User: The target is an excisionase from Eubacteriales, and the binder is a nanobody.

Target sequence: MKNVDIPVWEKYTLTIEEASVYFRIGEKKLRRLADEHRNASWLITNGNRIQIKRKQFEKIIDELEEI

Starting nanobody: EVQLVESGGGVVQPGGSLRLSCAASGFTRGAIVMYWYRQAAGIERELIASILIDGSTYYVDSVKGRFTISRDNSENTMYLQMNSLRAEDTGLYYCTAWSLSSSGYDDDDGDDYWGQGTLVTVSS

Backbone model:
């Protein structure tokens, strides 16, 4: 198996665990958000596998800084 | 302390419209996501719509095309425009929301914040 070690802050998609650490949001809350917004542009869902598009979700969080 | 206050409920005839409001206070950075749930008698609460801080929306199939969720981030207030109301839309409507904690992290042990609910009755 070839392992390409990409730092979390350079990954295009993150698992729920990686996103929880990166965004400092609890895993249960991220899973709930993903379940409720399954068709969101910042998600890739494949059955029960959830991946978060890092840059797209960053834009959502950036809206908090403008408030 | 976070508070959510729903308003706008009332009695309407089938085919009628109502606009619900949810005013949120106490979030230091605004809510990342705000939700509308409803609860009919004898049934568990069900999600009906949600809106992210960037304006992205989600609706369950039973309300698509009839309900429109919106939010005013400057006032941290969410709205639900309900059109073409049906008897099965009767219930207590709750809003809920979550955001980052005051420390910038919201672990899984944090509670969601819920309002008291506003009653919508659709009857002739």
């Amino acid at each position: 198996m070839k392992n390409v070690d990409i730092p979390v802050w350079e990954k295009y998609t993150l698992t729920i665990e990686e996103a929880s650490v990166y965004f400092r949001i609890g895993e249960k809350k991220l899973r709930r958000l993903a379940d409720e917004h399954r068709n969101a542009s910042w998600l890739i869902t494949n059955g029960n596998r959830i991946q978060i598009k890092r840059k797209q979700f960053e834009k959502i969080i950036d809206e908090l800084e403008e408030i | 302390e976070v508070q959510l206050v729903e308003s706008g409920g009332g009695v309407v005839q089938p085919g009628g419209s109502l606009r619900l409001s949810c005013a949120a206070s106490g979030f230091t950075r605004g809510a990342i996501v705000m939700y509308w749930y409803r609860q009919a008698a004898g049934i568990e609460r069900e999600l009906i719509a949600s809106i992210l801080i960037d304006g992205s929306t989600y609706y369950v199939d039973s309300v698509k095309g009839r309900f429109t969720i919106s939010r005013d981030n400057s006032e941290n207030t969410m709205y639900l425009q309900m059109n073409s109301l049906r008897a099965e839309d009767t219930g207590l409507y709750y809003c809920t929301a979550w955001s980052l904690s005051s420390s910038g992290y919201d672990d899984d042990d944090g509670d969601d914040y819920w309002g008291q609910g506003t009653l919508v009755t659709v009857s002739s």

Where on the target does the nanobody sit?

Reply: It covers a site of helices and loops that includes the target's C-terminal tail and mixes hydrophobic with charged side chains. All structures and effects on binding here come from computation, not measurement. Residues are numbered sequentially along each chain, without an antibody numbering scheme.

User: What do T57M and D108H do to the nanobody?

Reply: They are predicted to stabilize the complex, so this variant becomes the parent sequence, the base for further mutations. In CDR3, D108 lies against target G26, E27 and K28 and hydrogen bonds to the backbone there, whereas H108 only grazes target K29. In CDR2, M57 brushes target H37, where T57 has no lasting contact. Binder Y35 also loses its hold on target E36. These contacts do not explain the gain.

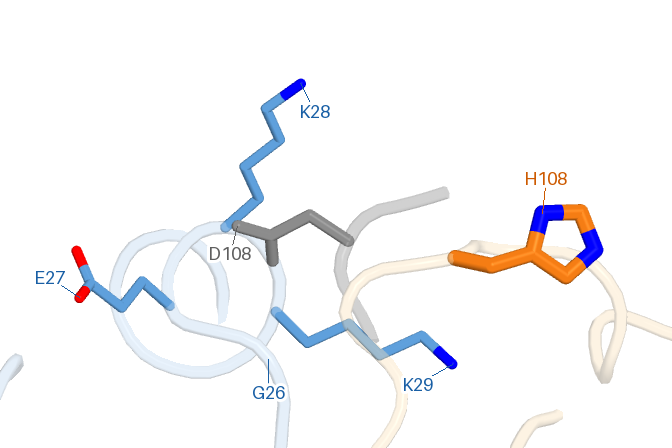
D108H beside target G26, E27, K28 and K29, with the old side chain gray, the new one orange and target residues blue. These views use one predicted model apiece and draw its polar contacts as dashes; a bond that most other predictions lack is treated as absent in the text.

User: What about F27Y with V33W?

Reply: This variant is less likely to bind, by the model, and is set aside. In the parent's CDR1, F27 skims target I67 and V33 rests on target L33. The variant cannot be placed reliably. Tryptophan may be too bulky at binder position 33, but its effect is not isolated.

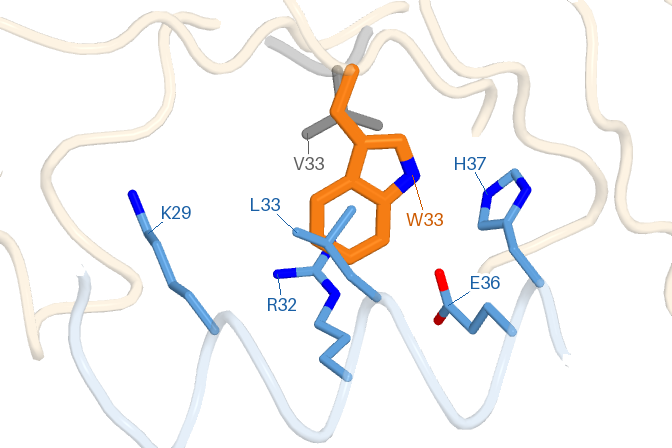
V33W with target R32, L33, E36 and H37.

User: And G30R?

Reply: By the model, it makes binding more likely, and it joins the parent sequence. This CDR1 glycine lightly touches target L64 and E65. Arginine extends that loose contact to target E63 and I67, while binder I32 leaves target I61. A positive charge plausibly suits the acidic tail, although no salt bridge appears in this variant.

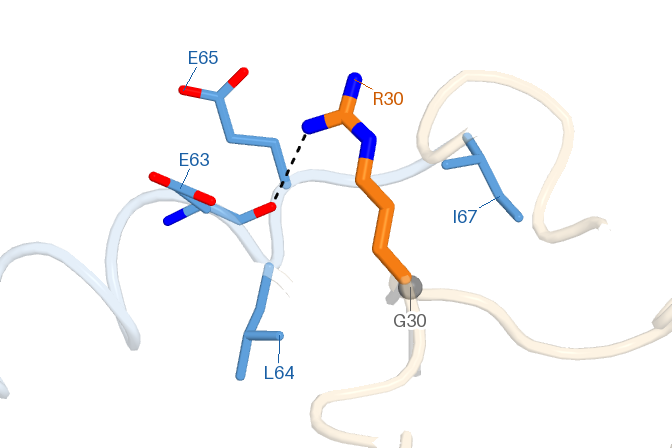
G30R with target E63, L64, E65 and I67.

User: How do I32L, V33Q and Y35R fare together?

Reply: The trio is predicted to stabilize the complex, and all three CDR1 mutations carry forward. Binder L32 keeps isoleucine's contact with target L64 and adds target L33. Binder Q33 rests on target L33 as valine does, but its amide also hydrogen bonds to target R32 and E36. Binder R35, like the tyrosine, lies against target R32, and it forms a salt bridge with target E36. The added contacts may outweigh having like charges close together, though no single mutation can take the credit.

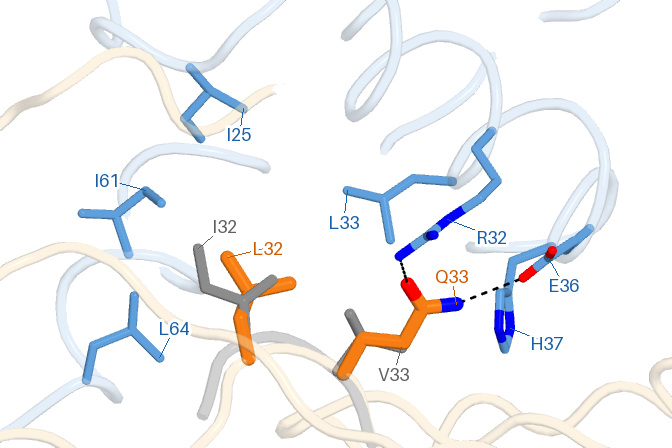
I32L and V33Q with target R32, L33, E36 and L64.

User: What happens with Y105Q?

Reply: Predicted binding becomes less likely, so Y105 stays. This CDR3 tyrosine leans on target R24. Glutamine keeps that contact, reaches target I25 and hydrogen bonds to target S20. However, the loop shifts toward target R32, and binder D106 and H108 lose backbone hydrogen bonds with target R24 and K29. Tyrosine may help hold the loop in position.

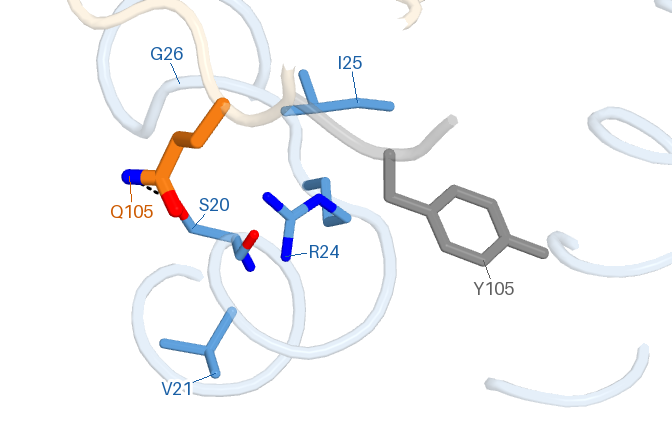
Y105Q with target S20, R24 and I25, the old binder laid onto the new pose.

User: What about T28N, R30I and D112F?

Reply: Together they are predicted to destabilize the complex greatly, and none is kept. Binder positions 28 and 30 retain their backbone hydrogen bonds with target I67 and E65, but isoleucine cannot make the salt bridge to E65 that R30 has in the current parent. In CDR3, F112 merely rests on target R32, whereas D112 pairs with the charges of target K29 and R32. Lost charge pairing is a likely cause.

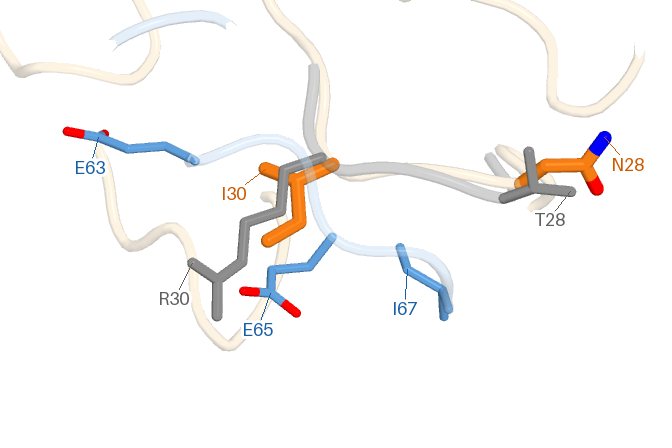
R30I and T28N with target E63, E65 and I67.

User: How does Y105H compare with the parent?

Reply: It is less likely to bind, by the model, and is dropped. Histidine only brushes target S20 and R24, where tyrosine sits firmly against R24. The binder's CDR3 gains and loses the same contacts as with glutamine, which suggests that neither smaller side chain supports the loop as tyrosine does.

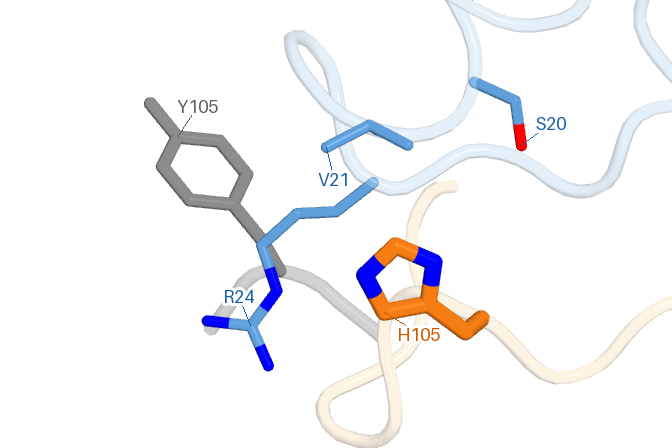
Y105H with target S20, V21 and R24, the old binder laid onto the new pose.

User: And S56R?

Reply: A large destabilization is predicted, so S56 remains. This CDR2 serine hydrogen bonds to target H37. Arginine only skims target H37, R38 and A40, and binder L32 and Q33 both come away from target L33. Its length, or its charge near target R38, may disturb the fit.

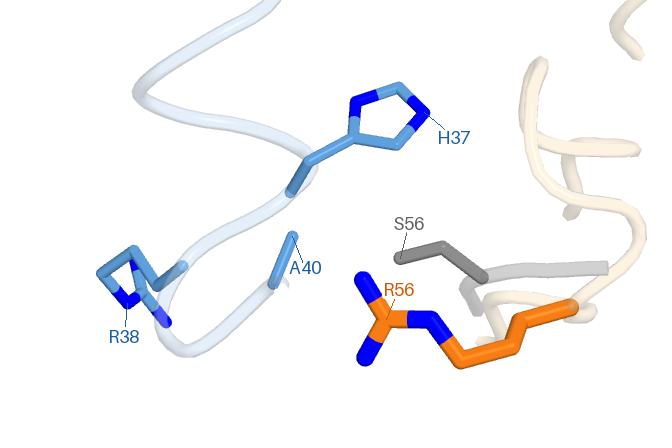
S56R with target H37, R38 and A40.

User: What do T28H and L52Y do?

Reply: They make binding far less likely, by the model, and the parent stands. Binder H28 preserves the backbone hydrogen bond with target I67. In CDR2, Y52 keeps leucine's contacts with target L33, H37 and W42 and adds I60. Yet binder L32, I53 and D54 lose contact with target L33, E63 and I60, respectively. The larger ring may push its neighbors away, though T28H could contribute.

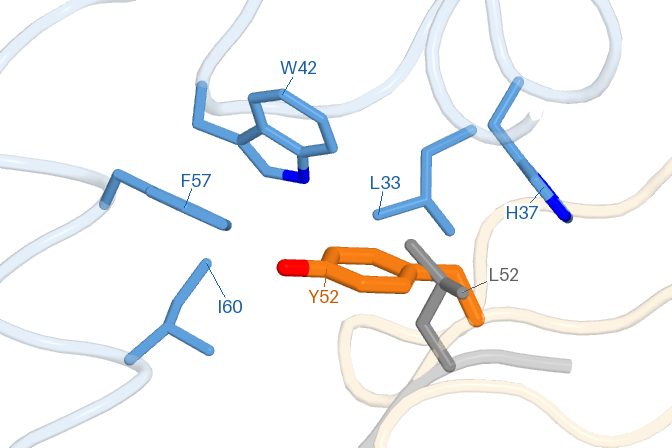
L52Y with target L33, H37, W42 and I60.

User: What about I53L with D54S?

Reply: This pair is predicted to destabilize the complex and is not adopted. Both CDR2 positions keep their partners, target E63 and L64 for position 53 and target I60 for position 54. Elsewhere, binder L32 leaves target L33 and binder H108 loses its hydrogen bond to target K29, so the cost may be indirect.

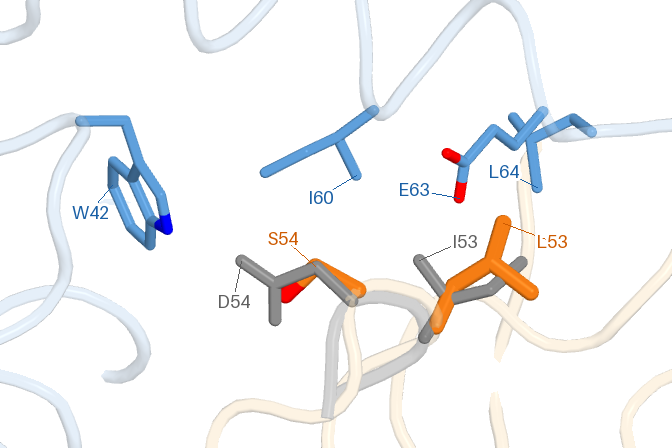
I53L and D54S with target I60, E63 and L64.

User: How do Q33H, Y58K and D112E fare?

Reply: By the model, the variant is far less likely to bind, and the parent is unchanged. In the parent, Q33 hydrogen bonds to target R32 and E36, Y58 lies on target E36 and H37, and D112 pairs with target K29 and R32. No dependable structure emerges for the variant, so which of these suffers is unknown.

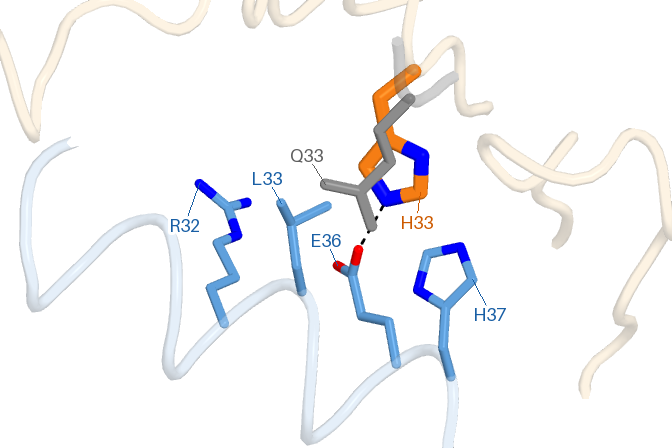
Q33H with target R32, L33, E36 and H37.

User: And L52D with D107L?

Reply: They are predicted to destabilize the complex severely and are discarded. Binder D107 has no persistent target contact, while binder L52 nestles among target L33, H37 and W42. Burying a carboxylate there is probably costly, but the variant's placement is uncertain and the mutations are not separated.

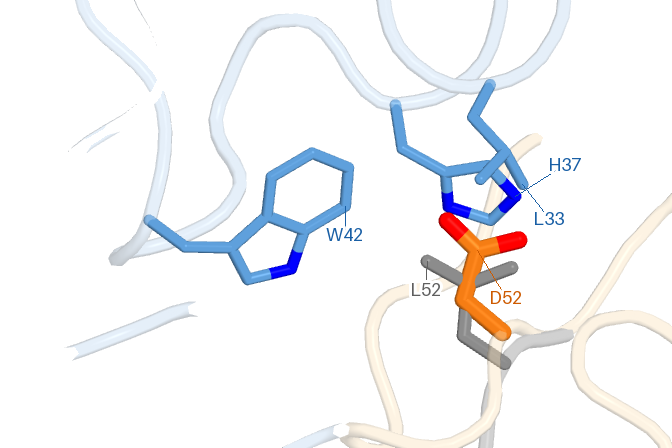
L52D with target L33, H37 and W42, the variant laid onto the earlier design's pose.

User: What comes of R30F, Q33V and D107S?

Reply: Modelled binding becomes far less likely, so the parent stays. Binder F30 only grazes target E63 and L64, giving up arginine's salt bridge and backbone hydrogen bond with target E65. Binder V33 still meets target L33 but cannot hydrogen bond to target R32 and E36. Binder S107 picks up a faint contact with target K28. The polar losses in CDR1 may matter most, though CDR3 also loses contacts with target R24.

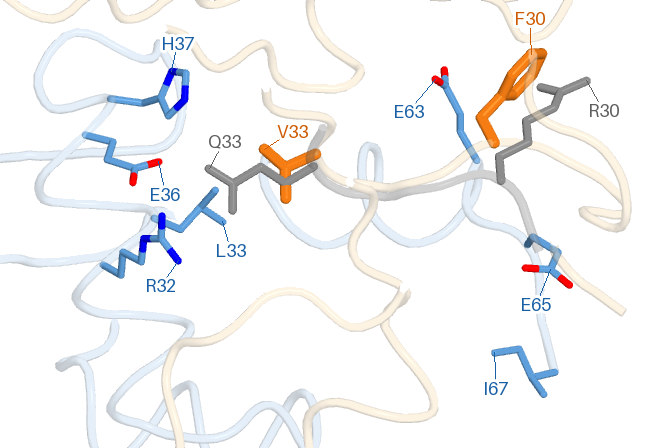
R30F and Q33V with target R32, L33, E36 and E65.

User: What about R30K, L32V and D54S?

Reply: The prediction is a less stable complex, and these are left out. Binder K30 preserves arginine's bonds with target E65. The shorter binder V32 reaches target L64 but no longer L33, and binder S54 has only a loose contact with target I60, where aspartate sits snugly. With the charge at position 30 conserved, thinner packing is a plausible cause.

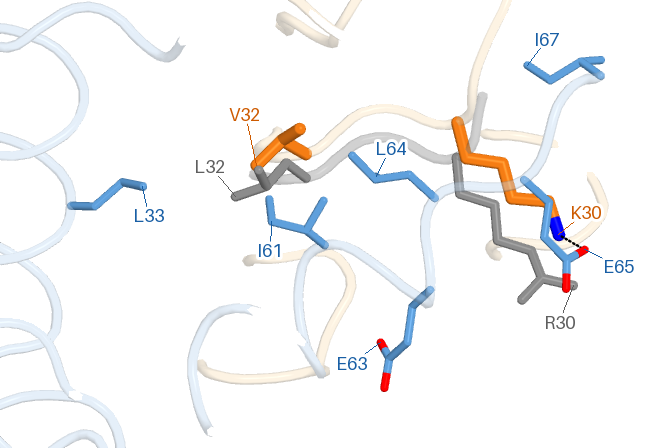
R30K and L32V with target L33, L64 and E65.

User: And L32P, R35Y and G110D?

Reply: This variant is far less likely to bind, by the model, and is not carried forward. In the parent, L32 spans target L33 and L64, R35 pairs with target E36, and G110 brushes target K29. The new arrangement is too uncertain to read. Proline could distort CDR1, tyrosine lacks the charge, and aspartate could restrict CDR3.

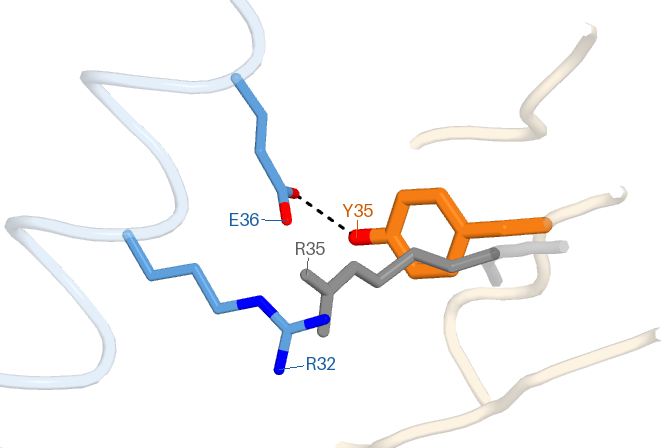
R35Y with target R32 and E36.

User: What does R35H do alone?

Reply: It is predicted to destabilize the complex greatly, so R35 is retained. Arginine lies along target R32 and forms a salt bridge with target E36, while the histidine variant has no trustworthy placement. Histidine is shorter and mostly neutral, so this lone mutation suggests that reach, charge or both matter here.

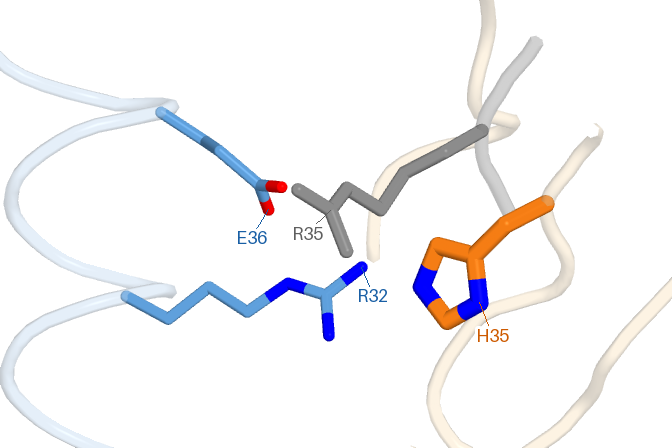
R35H with target R32 and E36.

User: What about R35Y with H108D?

Reply: Binding is far less likely, by the model, and neither is kept. Binder D108 hydrogen bonds to the backbone of target E27, K28 and K29, where H108 bonds only with K29. Binder Y35 stays against target R32 but lacks the salt bridge to target E36, and binder Q33 and S56 lose hydrogen bonds to target R32 and H37. Given R35H, losing the arginine is the likelier cause.

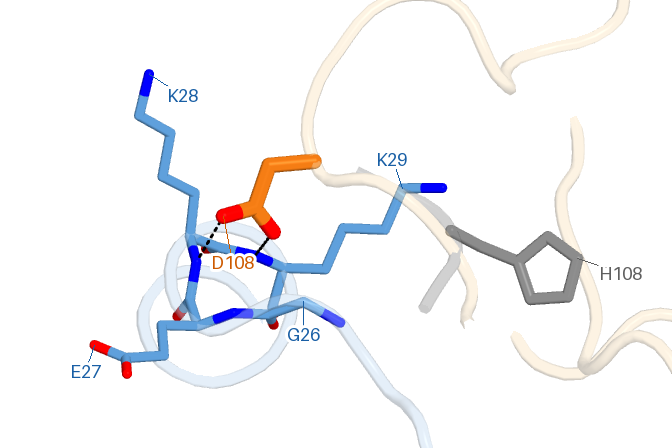
H108D with target G26, E27, K28 and K29, the old binder laid onto the new pose.

User: Which design ranks highest overall?

Reply: The variant carrying G30R, I32L, V33Q, Y35R, T57M and D108H. By the model, it is far more likely to bind than the start, and its interface is predicted with confidence.

Its sequence: EVQLVESGGGVVQPGGSLRLSCAASGFTRRALQMRWYRQAAGIERELIASILIDGSMYYVDSVKGRFTISRDNSENTMYLQMNSLRAEDTGLYYCTAWSLSSSGYDDHDGDDYWGQGTLVTVSS

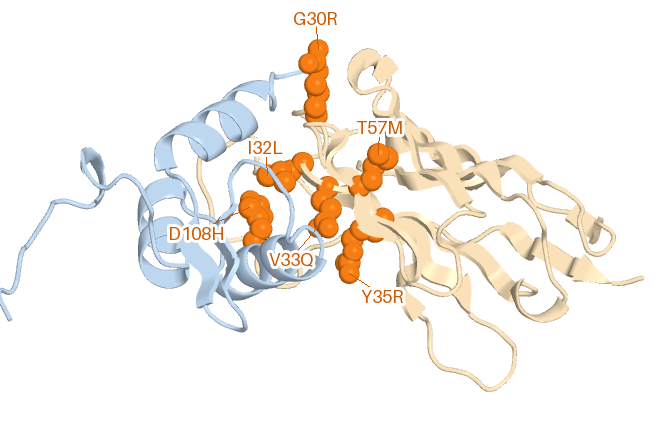
The whole final complex, with the target pale blue, the binder pale orange and side chains that differ from the start as orange spheres.

User: What does this target want from a binder?

Reply: The predictions favor a hydrophobic center, with binder L32, L52, W98 and L100 covering target I25, L33, W42 and L64, although the roles of W98 and L100 rest on contacts alone. Around it they favor complementary charges: arginine at binder position 30 for the acidic tail, arginine at 35 for target E36, and aspartate at 112 for target K29 and R32. Binder Q33 and S56 supply hydrogen bonds, and Y105 lies against target R24. Evidence is most direct at binder positions 30, 35, 56 and 105, each mutated alone.

The predictions disfavor histidine at binder position 35, arginine at 56, and glutamine or histidine at 105. Combined mutations also argue against a charged or larger residue at 52, valine or proline at 32, and hydrophobic replacements at 30 or 112. Added local contacts tend not to pay when they displace the rest of the interface.